Designing a minibinder for a CheW-like domain

How does a small helical protein grip a surface where oily side chains, exposed backbone and charges of both signs lie close together? Nonpolar groups favor burial, but a polar group that gives up water needs a new partner. That is the problem posed by our target, a CheW-like domain-containing protein from Leptolyngbyaceae. All structures and outcomes here are computed predictions rather than laboratory measurements.

Target sequence: MLSFYLSPQIQAVIPIQGLIKVMTLETSSLTSIPDVLQVVMGLYSYGGDIVWIVDLPYLLNLTPLYLTNTRQLCSIFILREDHQTIGFAVPEIGQILTLKESQLHRDYTNPSSRQFSWCIDGIYTTATATMARIQRKKIFELLKIREMAF

Starting binder: SIRAKIREAFRLLFDLQDIVQEGEPDSVFADLMEEIIRRIAELLRLARTPQDKKRVSDKIRIAGEALDKYIREYGSEGVAYFRDRIEELRRQ

Co-folded model of the target and the binder:
Amino acid sequence: MLSFYLSPQIQAVIPIQGLIKVMTLETSSLTSIPDVLQVVMGLYSYGGDIVWIVDLPYLLNLTPLYLTNTRQLCSIFILREDHQTIGFAVPEIGQILTLKESQLHRDYTNPSSRQFSWCIDGIYTTATATMARIQRKKIFELLKIREMAF
Amino acid sequence: SIRAKIREAFRLLFDLQDIVQEGEPDSVFADLMEEIIRRIAELLRLARTPQDKKRVSDKIRIAGEALDKYIREYGSEGVAYFRDRIEELRRQ
């Protein structure tokens, strides 16, 4: 599981299957595309590959990165799912964690994750953190970037 | 509008990426790259704002990276002449 922050108060984890890359970029290095969905921050390219970059907090109805990020840096993790490759920008990327299915609390209600409960299937609680598990399939089903952008 | 032309050129760059990933023949790659270069040349004449100029400059860089990847992965020296075409765009 890859851990990350959606805000200073909200931590999440996502399965690492199909994780291609983790990086930090200057927001200005992204190529903007006119008249696309506001959750789309732009494009990142490397070695002939082009990847859509999505503001994950914004997609989840949280505060967009451009309103809370006073630095010109964003942390990005790139996932491949169902023949789509998408980069997700977040305030901060944490560590890769080994978390057991038996540790997941499925009946948890958390006010801080209420706005994106549609894509959560449980909560992990460690000695230091409470982390929502995101169902990445639901995120990718919502995002049909090439059709939505063009 | 210039915004629509910028969007269409990005769409063609995604199509080029698909061609590179699938390993389509040199003629298919060359036809699309020629169209992309033509549209970039037009955009170089039309872009006025710093933001639009950066979008055009980024397209030139992305097209060059796709060309280099295609040649590297498939040994397609028959399309290497596009390097000069892309370099000419950069000088503008």

The 92-residue binder meets the target through helices 1 and 3. Each candidate carries substitutions in the binder and is compared with the parent sequence, the best design so far.

Problem: What happens with F10A, in helix 1?

Solution: The candidate ranks far lower, with no reliable binding pose. The phenylalanine lies against target T31, I33, L43 and F150, and this sequence apparently cannot spare that largely nonpolar contact.

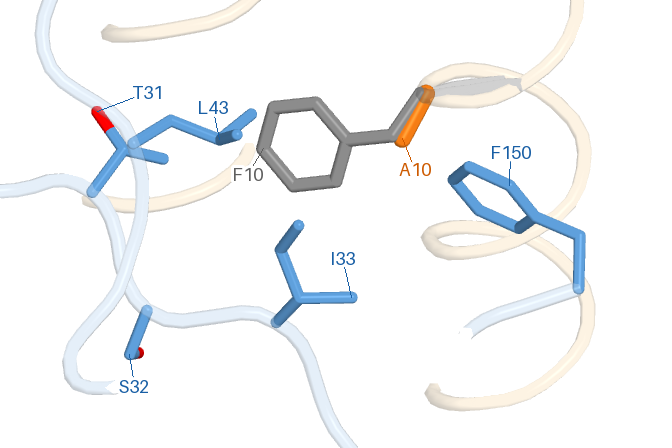
F10A laid onto the parent's pose near target T31, I33, L43 and F150, with the old side chain gray, the new one orange and target residues blue. The close-ups each come from a single predicted structure, whose polar contacts are dashed; the text counts only contacts that most of the models share.

Problem: What if F10A is paired with A63L, in helix 3?

Solution: This is a far poorer predicted binder, again without a dependable pose. Binder A63 has no steady target contact, and enlarging it does not make up for the missing ring.

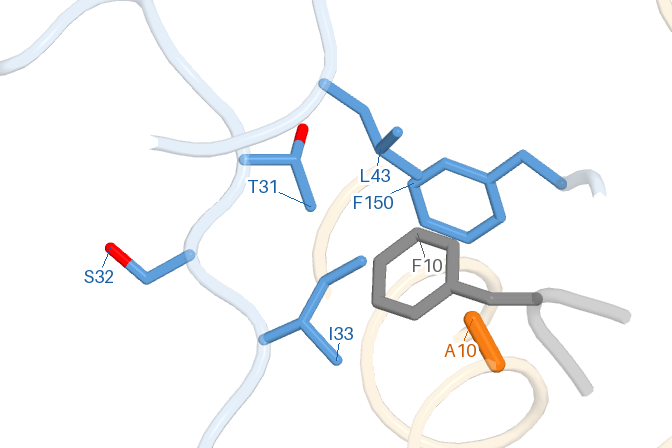
F10A near target T31, I33, L43 and F150.

Problem: How does R55Y, in helix 3, fare?

Solution: It ranks far lower and cannot be placed with confidence. The arginine hydrogen-bonds to target S32, including its backbone, and rests against P34. A rigid ring with one hydroxyl probably cannot reproduce that arrangement.

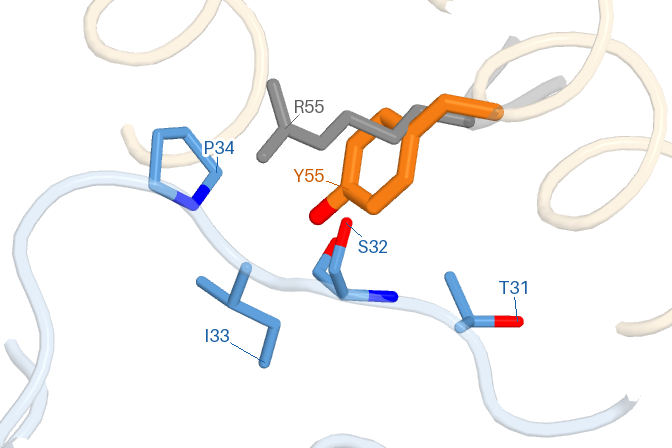
R55Y laid onto the parent's pose near target S32 and P34.

Problem: What about R7D, in helix 1?

Solution: It is expected to hurt greatly, leaving the pose uncertain. The arginine hydrogen-bonds to the backbone of target P34, D35 and A149. Aspartate is short, cannot donate those bonds and may repel D35.

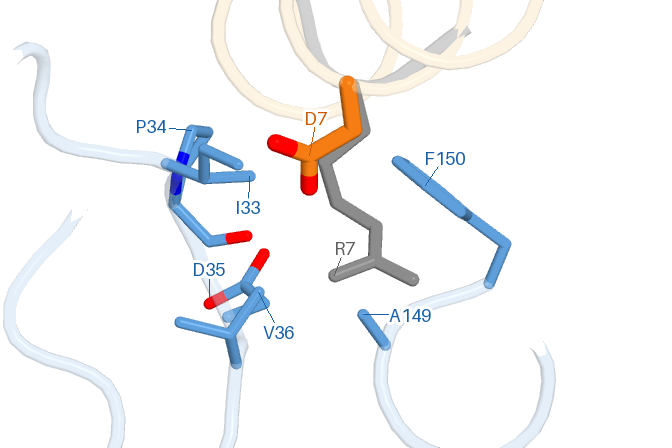
R7D laid onto the parent's pose near target P34, D35 and A149.

Problem: What does D18W do in helix 1?

Solution: The candidate ranks far lower, with no convincing pose. The aspartate forms a salt bridge with target R146. Tryptophan removes the charge and adds bulk, either of which could be responsible.

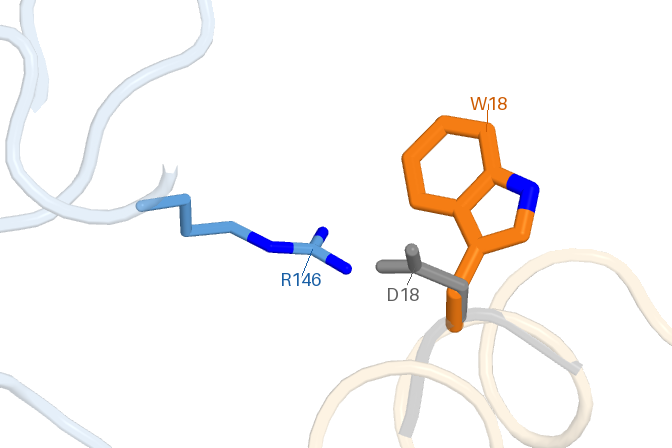
D18W laid onto the parent's pose near target R146.

Problem: How does K54V, in helix 3, compare?

Solution: It ranks lower. The lysine only grazes target S28 and L30, valine makes no steady contact, and binder R7 loses its hydrogen bond to the backbone of target P34. Valine's short reach and weak preference for helices may both contribute.

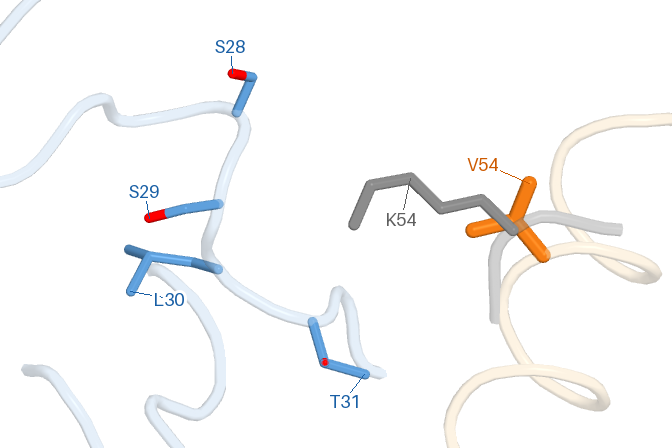
K54V near target S28 and L30.

Problem: What follows from L13W in helix 1 together with R61E in helix 3?

Solution: The pair is expected to hurt badly, and no reliable pose emerges. Binder L13 brushes target I50, while binder R61 hydrogen-bonds to target S45. Crowding or the lost bond could matter, but this candidate cannot separate them.

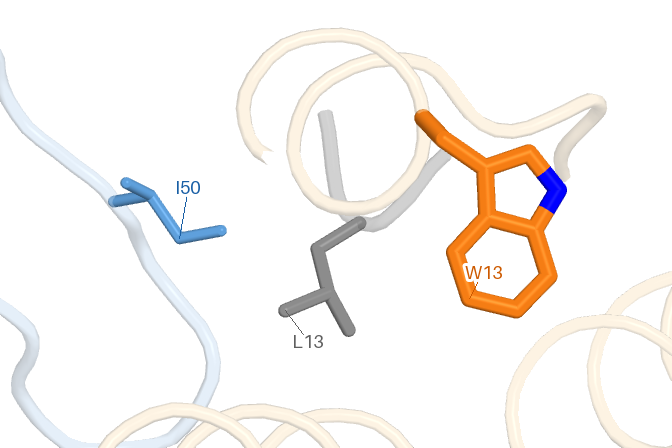
L13W laid onto the parent's pose near target I50.

Problem: What about R85E, in helix 4?

Solution: It ranks higher and becomes the parent sequence. Neither residue steadily touches the target, although binder F14 gains contact with target R146. The effect is presumably indirect, and the contacts do not reveal its cause.

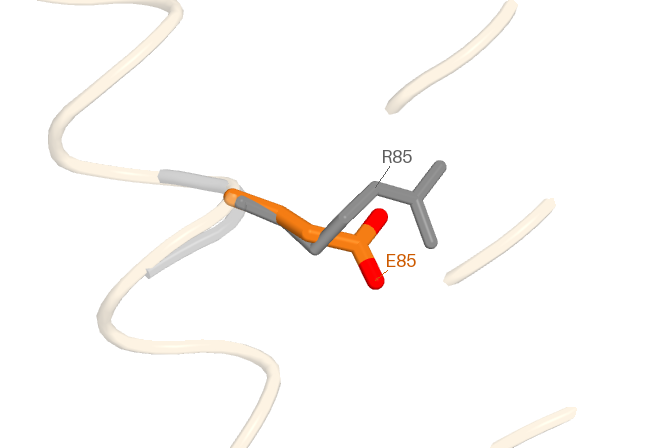
R85E, with no target residue close enough to be drawn.

Problem: How does this parent respond to F10A in helix 1 plus V56A in helix 3?

Solution: The result is a better predicted binder, and both substitutions are carried forward. Of the ring's former partners, binder A10 keeps only target F150, and position 56 makes no steady contact before or after. Binder R7 gains contact with target I33, while binder F14 and D15 lose target R146 and binder Q51 loses its hydrogen bond to target S32. The ring is thus dispensable in this setting. The helices may settle differently, but neither substitution can be credited alone, and R85E is now present too.

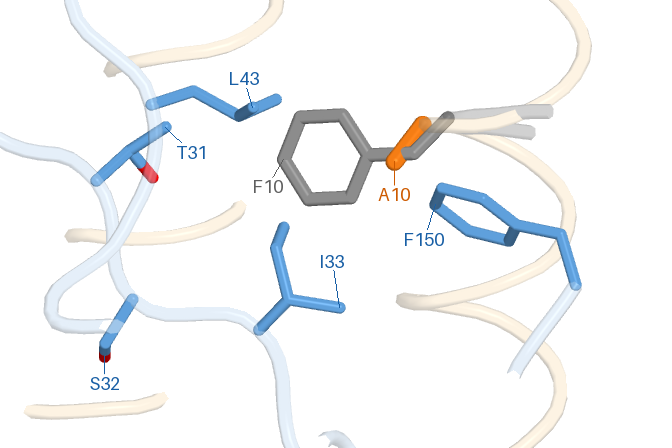
F10A near target T31, I33, L43 and F150.

Problem: What does V20A do in helix 1?

Solution: It ranks far lower, with the pose unresolved. Binder V20 has no steady target contact, so the interface offers no explanation; perhaps it supports the binder's own fold.

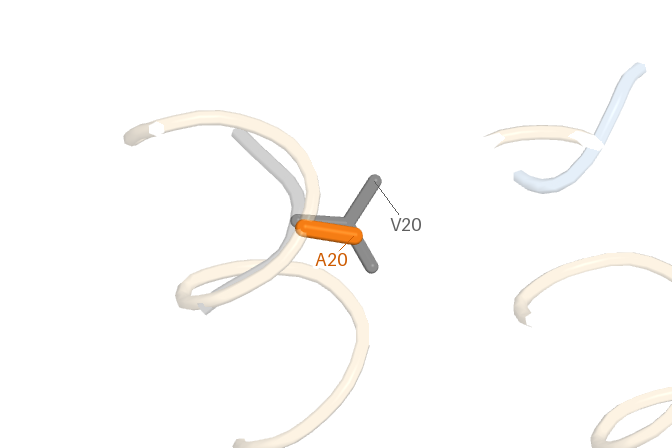
V20A laid onto the parent's pose, with no target residue close enough to be drawn.

Problem: And R3E, at the start of helix 1?

Solution: This candidate is a far poorer predicted binder and has no trustworthy pose. The arginine lies against target P34 and forms a salt bridge with D35. Glutamate likely turns that attraction into repulsion.

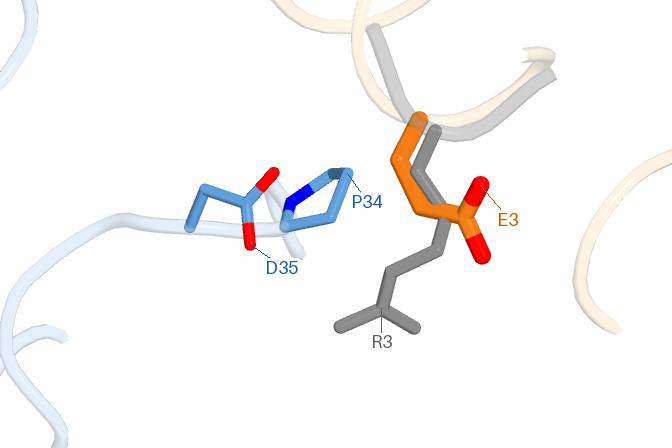
R3E near target P34 and D35.

Problem: How does L13F, in helix 1, fare?

Solution: It ranks far lower and finds no dependable placement. The leucine only skims target I50. Both aromatic replacements tried here accompany large drops, suggesting little room for a ring.

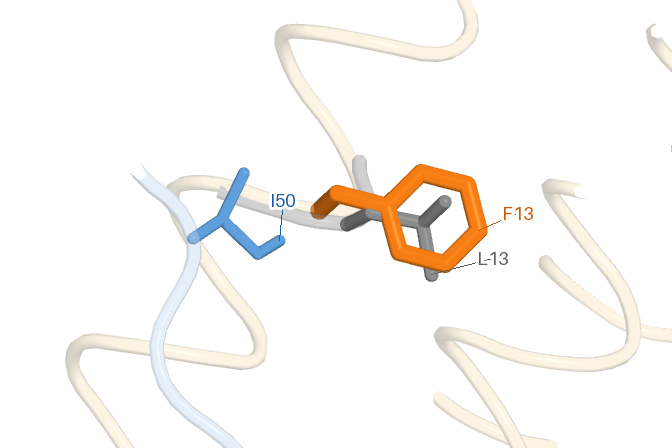
L13F laid onto the parent's pose near target I50.

Problem: What happens with R55K, in helix 3?

Solution: It is expected to hurt greatly. Lysine merely brushes target S32, giving up arginine's hydrogen bonds there and its contact with P34. Binder K54 also loses its bond to the backbone of target L30. The charge is unchanged, so arginine's reach and broad hydrogen-bonding tip seem to be what counts.

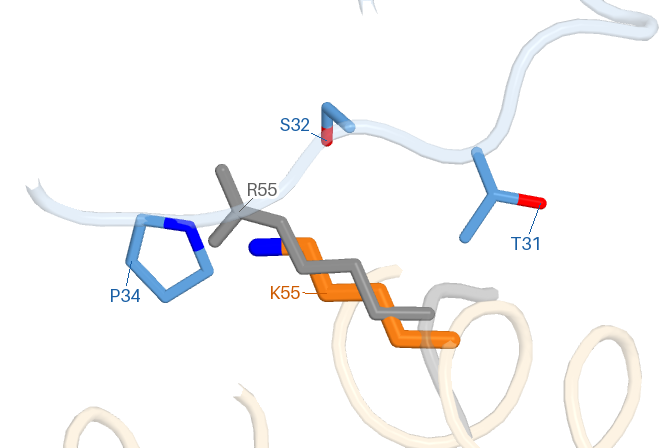
R55K near target S32 and P34.

Problem: How does R55Y, in helix 3, behave in the current parent?

Solution: It again ranks far lower, without a credible pose. As with lysine, losing arginine's hold on target S32 and P34 is the likely cause.

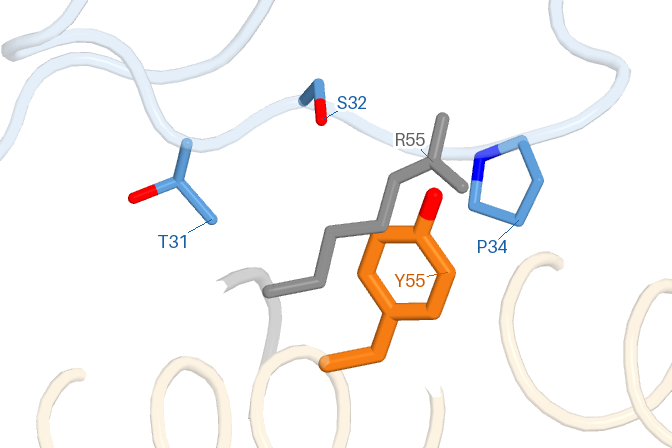
R55Y near target S32 and P34.

Problem: What does R61E, in helix 3, do alone?

Solution: The ranking is about the same, so the parent stays. Here the arginine only grazes target S29 and S45, and glutamate makes no steady contact. This points to L13W in the earlier pair, although that parent was different.

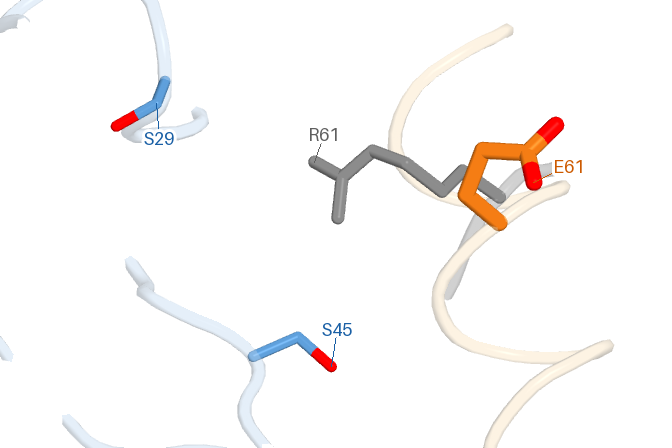
R61E near target S29 and S45.

Problem: What about K54Q, in helix 3?

Solution: It gives a poorer predicted binder. In this parent, the lysine lies against target S28 and hydrogen-bonds to the backbone of S28 and L30. Glutamine, like valine, keeps no steady contact, suggesting that length and a charged tip suit this position.

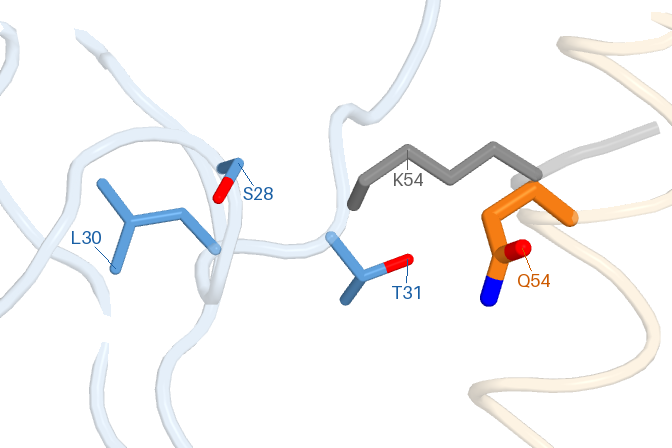
K54Q near target S28 and L30.

Problem: How does A66L, in helix 3, compare?

Solution: It ranks higher and joins the parent sequence. Alanine makes no steady contact, whereas leucine reaches target G48, and binder F14 regains target R146. Glycine leaves its backbone exposed, plausibly offering leucine a surface to cover.

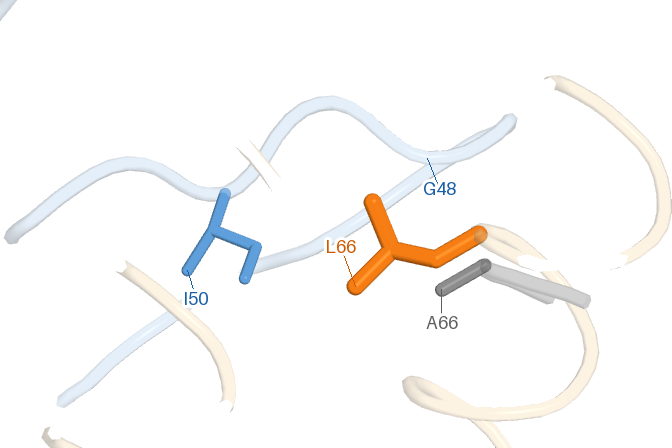
A66L near target G48 and I50.

Problem: What happens with K69Y, in helix 3?

Solution: The candidate ranks far lower, and its pose is uncertain. The lysine runs alongside target G48 and forms a salt bridge with D49, a pairing that neutral tyrosine cannot supply.

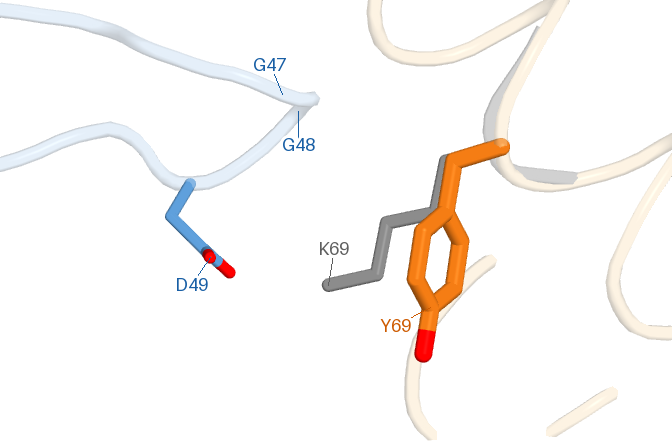
K69Y laid onto the parent's pose near target G48 and D49.

The best design overall carries F10A, V56A, A66L and R85E. It ranks far higher than the start, with a confidently predicted interface.

Final binder: SIRAKIREAARLLFDLQDIVQEGEPDSVFADLMEEIIRRIAELLRLARTPQDKKRASDKIRIAGELLDKYIREYGSEGVAYFRDEIEELRRQ

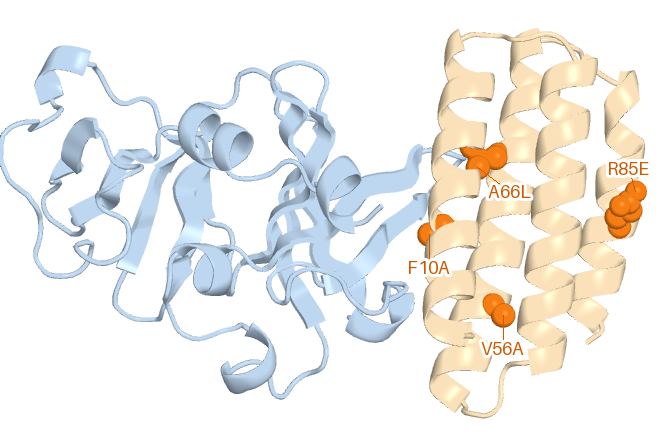
The final complex, with the target pale blue, the binder pale orange and side chains that differ from the start as orange spheres.

What does this target want? The predictions favor a nonpolar core with well-matched polar groups around it. In the core, binder F14 covers target L43, I50, W52 and F150, and binder I62 meets target S45 and I50, though neither position was varied. Leucine at binder position 66 extends the contact to target G48. Alanine at binder position 10 is favored only in the company of V56A and R85E.

Around that core, the predictions favor arginines at binder positions 3 and 7 for target D35, aspartate at binder position 18 for target R146, and lysine at binder position 69 for target D49. Along the target's stretch from S28 to P34, they favor long hydrogen-bond donors, specifically binder K54 and R55, while binder position 61 is more forgiving. They disfavor acids facing target D35, aromatic rings at binder positions 13, 18, 55 and 69, and trimming binder V20 to alanine, even though it makes no steady contact with the target.